Substitutions in a minibinder against an ACT domain-containing protein

The target is an ACT domain-containing protein from Candidatus Altarchaeales.

Target sequence: MKIFLKDTPGSLIRVIEPISANNANILSIVHSHKFKENDEIPVEIVFGIDDIKSVENVQNALLKEGLKISEINIEGKKYYKKRTKTIIMVGHVIDKDIRGTIDRINEGGLVYDLNVIMKSPDSVSACMLKIEYDEVQEGQINETLNEICKEKDFLLISGLN

Starting binder sequence: EIIERRYPLKPGAVINVPNYKADLVGPVPDEDDPDVFVFVFVDDDDDHPRILIIYIDLDAQEIRVVERTLD

The two are predicted to dock like this:
């Protein structure tokens, strides 16, 4: 797990206590004073934990302390807090390379649901997409959606979640 | 209470609607007007149930956003 801490007294304790309280065994801590960014210091923490639910509990407890978690790595896999977004695109969504549209969105997230209304495959459609993405990717997802809709002349309806 | 907003159906535009934690009831073509597409969202809050309806009118080139809050 990698987080950024303020270089103030007791900042490290604010990280250790929530981890221990959630049945995690701290194995190592790397605290690099030499690589300050915006008055914050990167800290890498390795801990053993018995189940994935406990990882989310640790993450939520750290967020309650106002700490930002940049990544969590479990057995070589990175895990981030997931968010969902619902949008509707109106235009020639289906016949203007729908696979390419979905592939671009899937570079930063996952389209997991698609609901379409259209009179025919080559006409204007209204396409509702549900997208799952890591919280840290929200800005990129929004930028991608805006770029696609501008390039392909879609109207975007957002804010549905 | 019923609130209705109308927006031109403008390519490349962005419309922001109220944030509903609701399941889609269904996208349905309007049987009376096949050029109107309808999305219905329902937020069943015990205190403040809400319904959001989005009409996409291809003839009028217009988006209608209707919000109904039941007290």
């Amino acid at each position: 797990m990698k987080i950024f801490l303020k270089d103030t007294p007791g900042s490290l304790i604010r990280v250790i206590e929530p981890i221990s309280a959630n049945n995690a065994n701290i194995l190592s801590i790397v605290h690099s004073h030499k690589f300050k960014e915006n008055d914050e210091i990167p800290v890498e923490i390795v801990f053993g934990i018995d189940d994935i639910k406990s990882v989310e509990n640790v993450q939520n407890a750290l967020l309650k302390e106002g700490l930002k978690i940049s990544e969590i790595n479990i057995e070589g896999k990175k895990y981030y807090k997931k968010r969902t977004k619902t949008i509707i695109m109106v235009g020639h969504v289906i016949d203007k390379d729908i696979r390419g549209t979905i592939d671009r969105i899937n570079e930063g997230g996952l389209v997991y649901d698609l609901n379409v209304i259209m009179k025919s495959p080559d006409s204007v459609s209204a396409c509702m997409l549900k997208i799952e993405y890591d919280e840290v990717q929200e800005g990129q997802i929004n930028e991608t959606l805006n770029e696609i809709c501008k390039e392909k002349d879609f109207l975007l309806i957002s804010g549905l979640n | 209470e019923i609130i209705e907003r109308r927006y031109p159906l403008k390519p490349g535009a962005v419309i922001n609607v109220p944030n509903y934690k609701a399941d889609l009831v269904g996208p349905v073509p309007d049987e009376d007007d096949p050029d109107v597409f309808v999305f219905v969202f329902v937020d069943d809050d015990d205190d403040h149930p809400r319904i959001l309806i989005i009409y996409i009118d291809l003839d009028a080139q217009e988006i209608r956003v209707v919000e109904r809050t039941l007290d």

Every structure and every effect on binding described here comes from computation, and none has been measured in an experiment.

1. We begin with the starting binder as our reference and substitute P11V. This loop proline rests against the target's D153. The variant is predicted to weaken binding. Valine still meets D153, but the binder's I63 loses contact with target L155. Proline restricts the backbone, so it may be holding this loop in a useful shape. We keep P11.

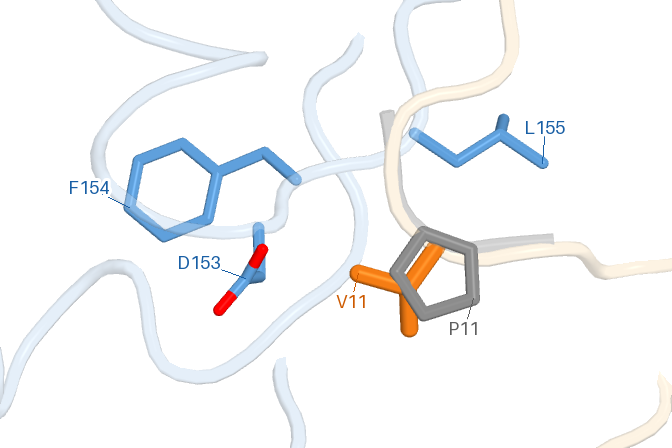
P11V beside target D153, F154 and L155, with the old side chain gray, the new one orange and target residues blue, as in all the close-ups. These views use one predicted model apiece and draw its polar contacts as dashes; the text goes by what most predictions agree on, which may be fewer bonds.

2. A22F puts an aromatic ring on a loop where the alanine has no consistent contact with the target. Computed binding is essentially unchanged. The ring only grazes target L160, probably burying too little surface to matter, and A22 stays.

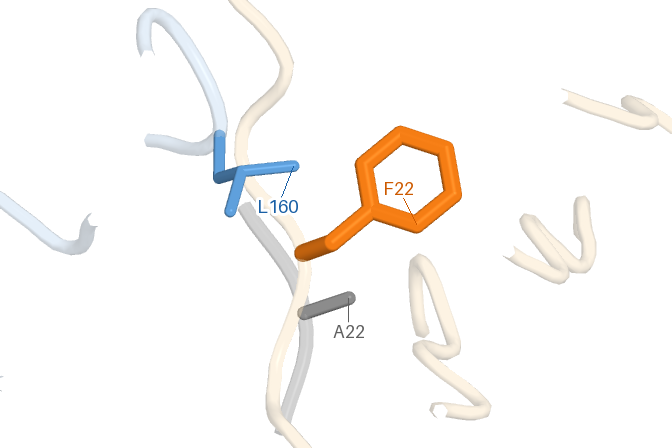
A22F near target L160.

3. Now take P11K, L24M and I56M together. P11 touches target D153, while L24 and I56, both on strands, touch N115 and M128, and V90, respectively. Computed binding goes down sharply. K11 meets D153 without forming a salt bridge, M24 lets go of N115, and M56 extends to A126. Despite gains elsewhere, the binder's F37 loses target M118 and S125, and its F39 loses A126. The flexible replacements may disturb the seating of these rings, though we cannot single one out. None is retained.

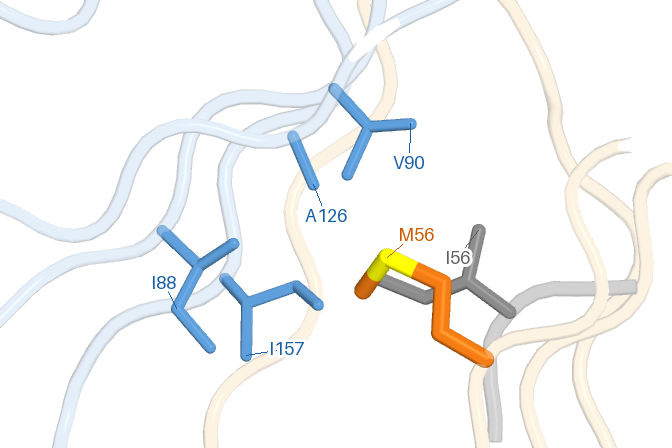
I56M among target I88, V90, A126 and I157.

4. This variant combines A13L, Y20E and V38I. The backbone of A13 hydrogen-bonds to target L156, Y20 brushes G159, L160 and N161, and V38 just reaches I117. It ranks about level with the reference. L13 preserves the backbone bond and adds contact with target L155, E20 and I38 remain marginal, and the binder's N19 engages G159 and L160. The extra contacts bring no net gain, so the reference stands.

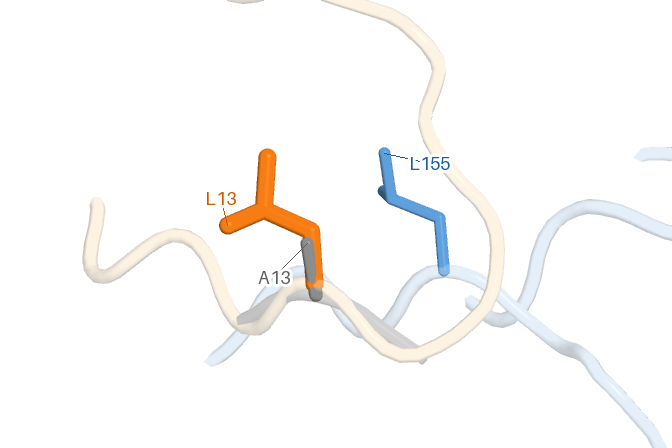
A13L next to target L155.

5. Consider P34A, V38T and F39Y. P34 and V38 only skim the target's K119 and I117, but F39, on a strand, sits against the hydrophobic I88, I117, A126 and M128. The calculation has no clear preference. Y39 keeps those partners and hydrogen-bonds to the backbone of N115 and A126, while the binder's L24 loses M128. Burying a hydroxyl costs it its bonds to water, which may cancel the benefit. We leave all three substitutions behind.

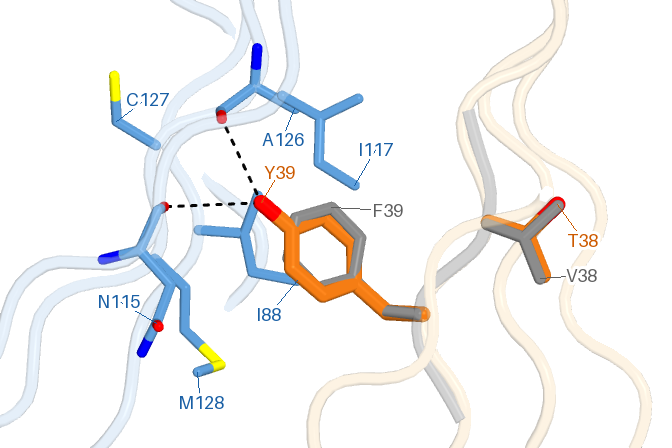
F39Y and V38T with target I88, N115, I117, A126, C127 and M128.

6. K21G removes the side chain of a loop lysine that has no lasting contact with the target. It is predicted to strengthen binding. Glycine makes no lasting contact either, but the nearby binder residue N19 now hydrogen-bonds to the backbone of target G159 and L160 and lies against L160. Glycine may let the loop bend more comfortably toward the target. Those contacts also appear in variant 4 without a net gain, so they are at most part of the explanation. This becomes the reference.

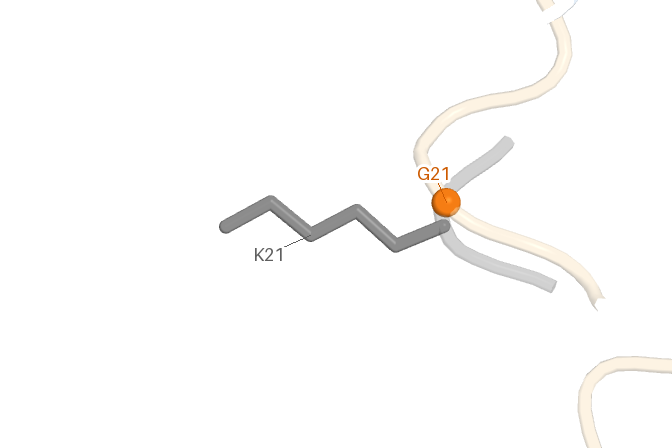
K21G, with no target residue close enough to be drawn.

7. With V28Q, a strand valine in glancing contact with target I117 becomes polar. Computed binding holds steady. Glutamine is just as peripheral, which suggests that the interface depends little on this side chain. The substitution is not adopted.

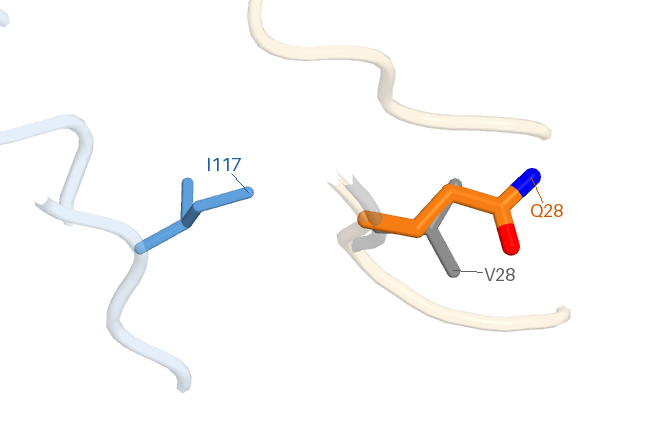
V28Q near target I117.

8. Here we have A13Q, N19H and F37R. A13 bonds to the backbone of target L156, N19 engages G159 and L160, and the strand residue F37 covers I117, M118, K119 and S125. The variant is strongly disfavored by the calculation. Q13 and H19 keep their backbone pairing, although H19 loses L160, and R37 retains only I117. The salt bridge from target K119 switches from binder D35 to D59. Replacing a broad ring with a positive charge near K119 is a plausible cause, but it is not isolated. The reference is unchanged.

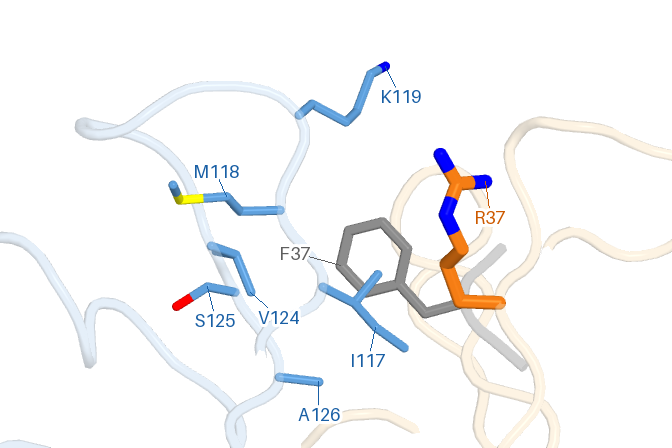
F37R with target I117, M118, K119, V124, S125 and A126.

9. V14T, P27K and V28F all fall on binder strands. V14 leans on target L156, P27 on N115 and I117, and V28 lightly on I117. Computed binding goes up. Each new side chain has the same partners as the old, while the binder's I15 gains a hydrogen bond to target S158 and loses contact with L155. These contacts do not clearly explain the gain or assign it to one substitution. All three enter the reference.

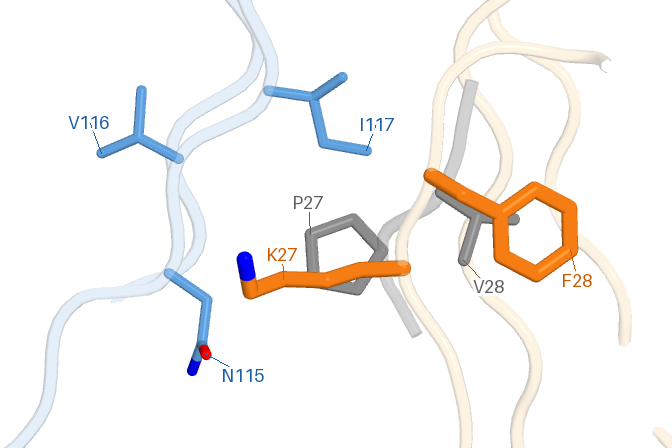
P27K and V28F beside target N115, V116 and I117.

10. F37Y adds a hydroxyl to the ring that currently lies over target I117, M118 and S125. The two designs are about equal by the score. Tyrosine preserves these contacts and hydrogen-bonds to the backbone of K119 and V124. As with Y39, the bonds may only repay the cost of shedding water. We stay with F37.

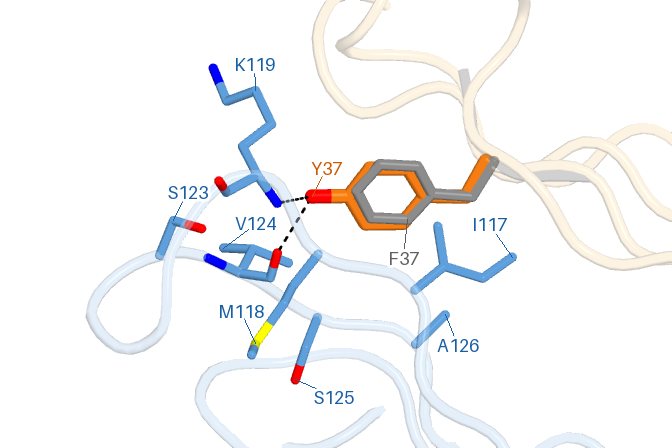
F37Y with target I117, M118, K119 and S123 through A126.

11. Next come N19A, Y20N and L24F. N19 hydrogen-bonds to the backbone of target G159 and N161 and touches L160, Y20 skims N161, and L24 now contacts only M128. This combination is favored by the calculation. A19 gives up the bond to N161 but keeps G159 and L160, N20 stays marginal, and F24 spans both N115 and M128. The binder's K27 also gains V116, and I54 gains L160. A larger ring may fill the space beside M128 better, though the credit belongs to the set, which we carry forward.

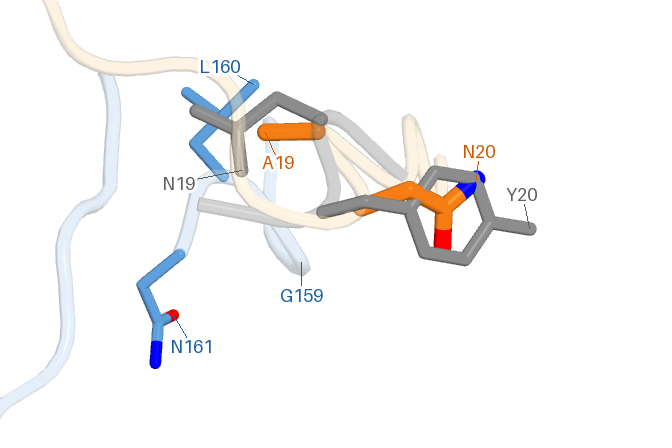
N19A and Y20N near target G159, L160 and N161.

12. We turn to K10L, P11M and T14P. K10 brushes target L155, P11 meets D153, and T14 rests on L156. The variant ranks far worse. L10 remains peripheral, M11 spreads to F154 and L155, and P14 also reaches N146. However, the backbone bond between binder A13 and target L156 disappears, as do contacts from L9 to V90 and I15 to I157. A proline within the strand could distort its pairing with the target, and removing P11 may add to the cost. We discard the set.

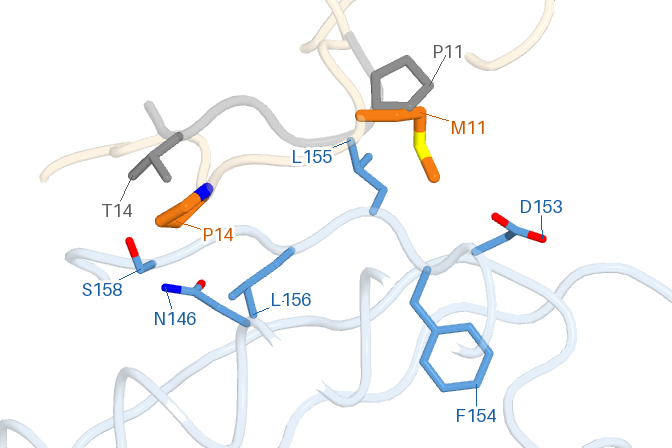
P11M and T14P with target N146, D153 through L156 and S158, the old binder overlaid on the new pose.

13. F24N, F37L and F39M replace three rings on the binder's sheet. F24 touches target N115 and M128, F37 covers I117, M118, S125 and A126, and F39 meets I88, I117, A126 and M128. Predicted binding weakens greatly. N24 holds only M128, L37 only I117, and M39 just I88 and I117. Leucine and methionine are hydrophobic too, so the lost coverage suggests that size and flat shape matter here, although the individual costs are unknown. The rings stay.

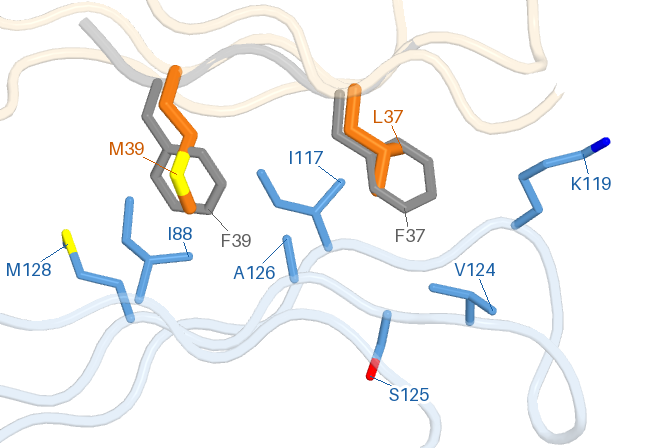
F39M and F37L with target I88, I117, K119, V124, S125, A126 and M128.

14. L9F enlarges a loop leucine nestled against target V90 and L155. The result is inferior by the score. Phenylalanine has the same partners, so the contacts leave the drop unexplained; perhaps a rigid ring fits this spot less comfortably than a branched chain. L9 is kept.

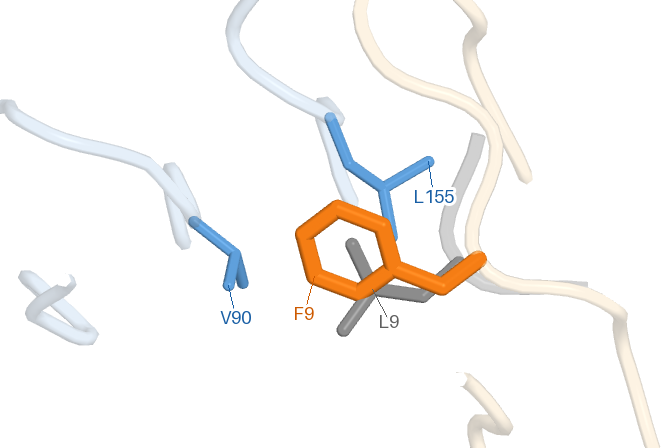
L9F against target V90 and L155.

15. This variant carries L9M, N16H and F24Y. L9 contacts target V90 and L155, the strand residue N16 grazes S158 and G159, and F24 lies on N115 and M128. Computed binding goes down. H16 forms a hydrogen bond to S158 and Y24 keeps the ring's partners, but M9 loses L155. Together with L9F, this hints that leucine's shape suits position 9, though the other substitutions may contribute. We adopt none of them.

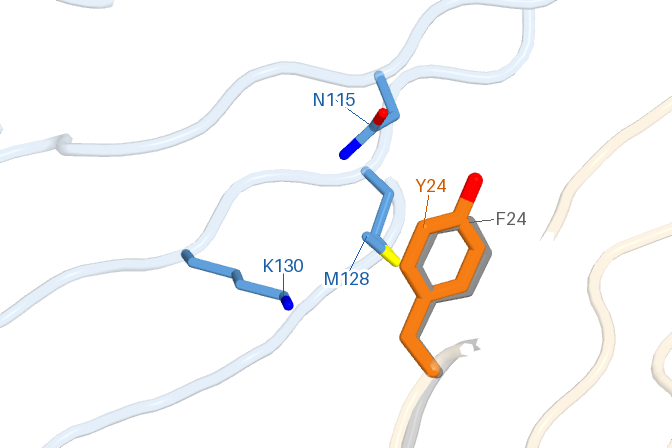
F24Y with target N115, M128 and K130.

16. Take N16F, F28L and F37H. N16 lightly touches target S158 and G159, F28 skims I117, and F37 spans I117, M118, S125 and A126. The combination is predicted to weaken binding substantially. F16 settles against S158 and G159, L28 drifts out of contact, and H37 loses M118 and S125. The binder's K27 trades its packing against N115 and V116 for a hydrogen bond to the V116 backbone, and L9 loses L155. Histidine may be too small and polar for position 37, but again it does not change alone. The reference remains.

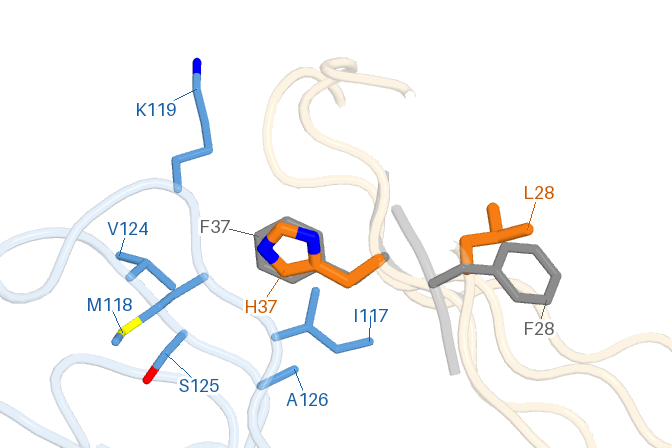
F37H and F28L with target I117, M118, K119, V124, S125 and A126.

17. F24W, F37M and I63H alter three binder strands. F24 meets target N115 and M128, F37 covers the patch around I117, and I63 rests on L155 and I157. The variant is far inferior by the score. The calculation cannot place it reliably on the target, so we have no new contacts to interpret. Crowding by tryptophan, loss of the ring at 37, or a polar histidine against hydrophobic partners could each contribute. These substitutions are dropped.

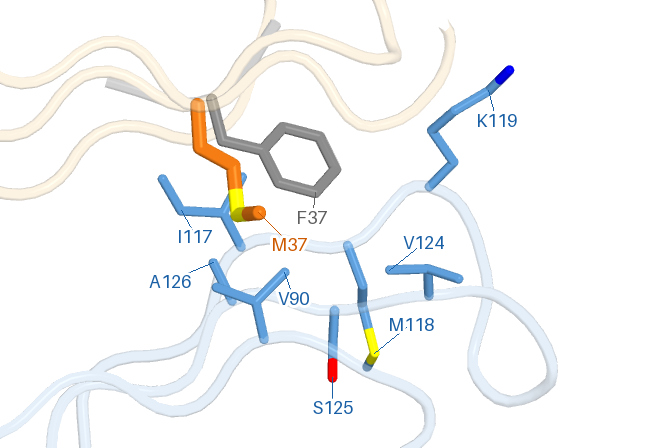
F37M with target V90, I117, M118, K119, V124, S125 and A126, the variant overlaid on the reference's pose.

The best design overall is variant 11, carrying V14T, N19A, Y20N, K21G, L24F, P27K and V28F. It ranks far better than the starting binder, and its interface is predicted with confidence.

Final binder sequence: EIIERRYPLKPGATINVPANGADFVGKFPDEDDPDVFVFVFVDDDDDHPRILIIYIDLDAQEIRVVERTLD

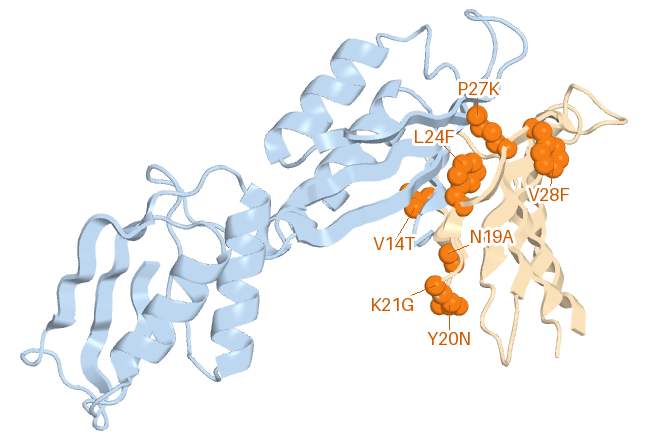
The final complex, with the target pale blue, the binder pale orange and side chains that differ from the start as orange spheres.

So what does this target want? The predictions favor a binder whose backbone, at positions 12, 13, 15, 17 and 19, pairs with the target's F154, L156, S158 and G159. They favor proline at 11 and glycine at 21, probably to shape the loops flanking that strand. Aliphatic side chains line the same region: binder L9 against target V90 and L155, I63 against L155 and I157, V17 and I54 against I157 and L160, and I56 against V90.

Across the binder's sheet, the predictions favor aromatic rings at 24, 37 and 39, covering the target's N115, I117, M118, A126 and M128, with F41 alongside and D35 forming a salt bridge to K119. Phenylalanine serves at all three positions, and tyrosine is tolerated at 37 and apparently at 39.

The calculation disfavors phenylalanine at 9 and valine at 11. On the less direct evidence of combined substitutions, it also argues against proline at 14 and against anything but phenylalanine or tyrosine at 37. Extra hydrogen bonds or bulk at the rim do not by themselves promise better computed binding, so preserve the strand pairing and the hydrophobic coverage first.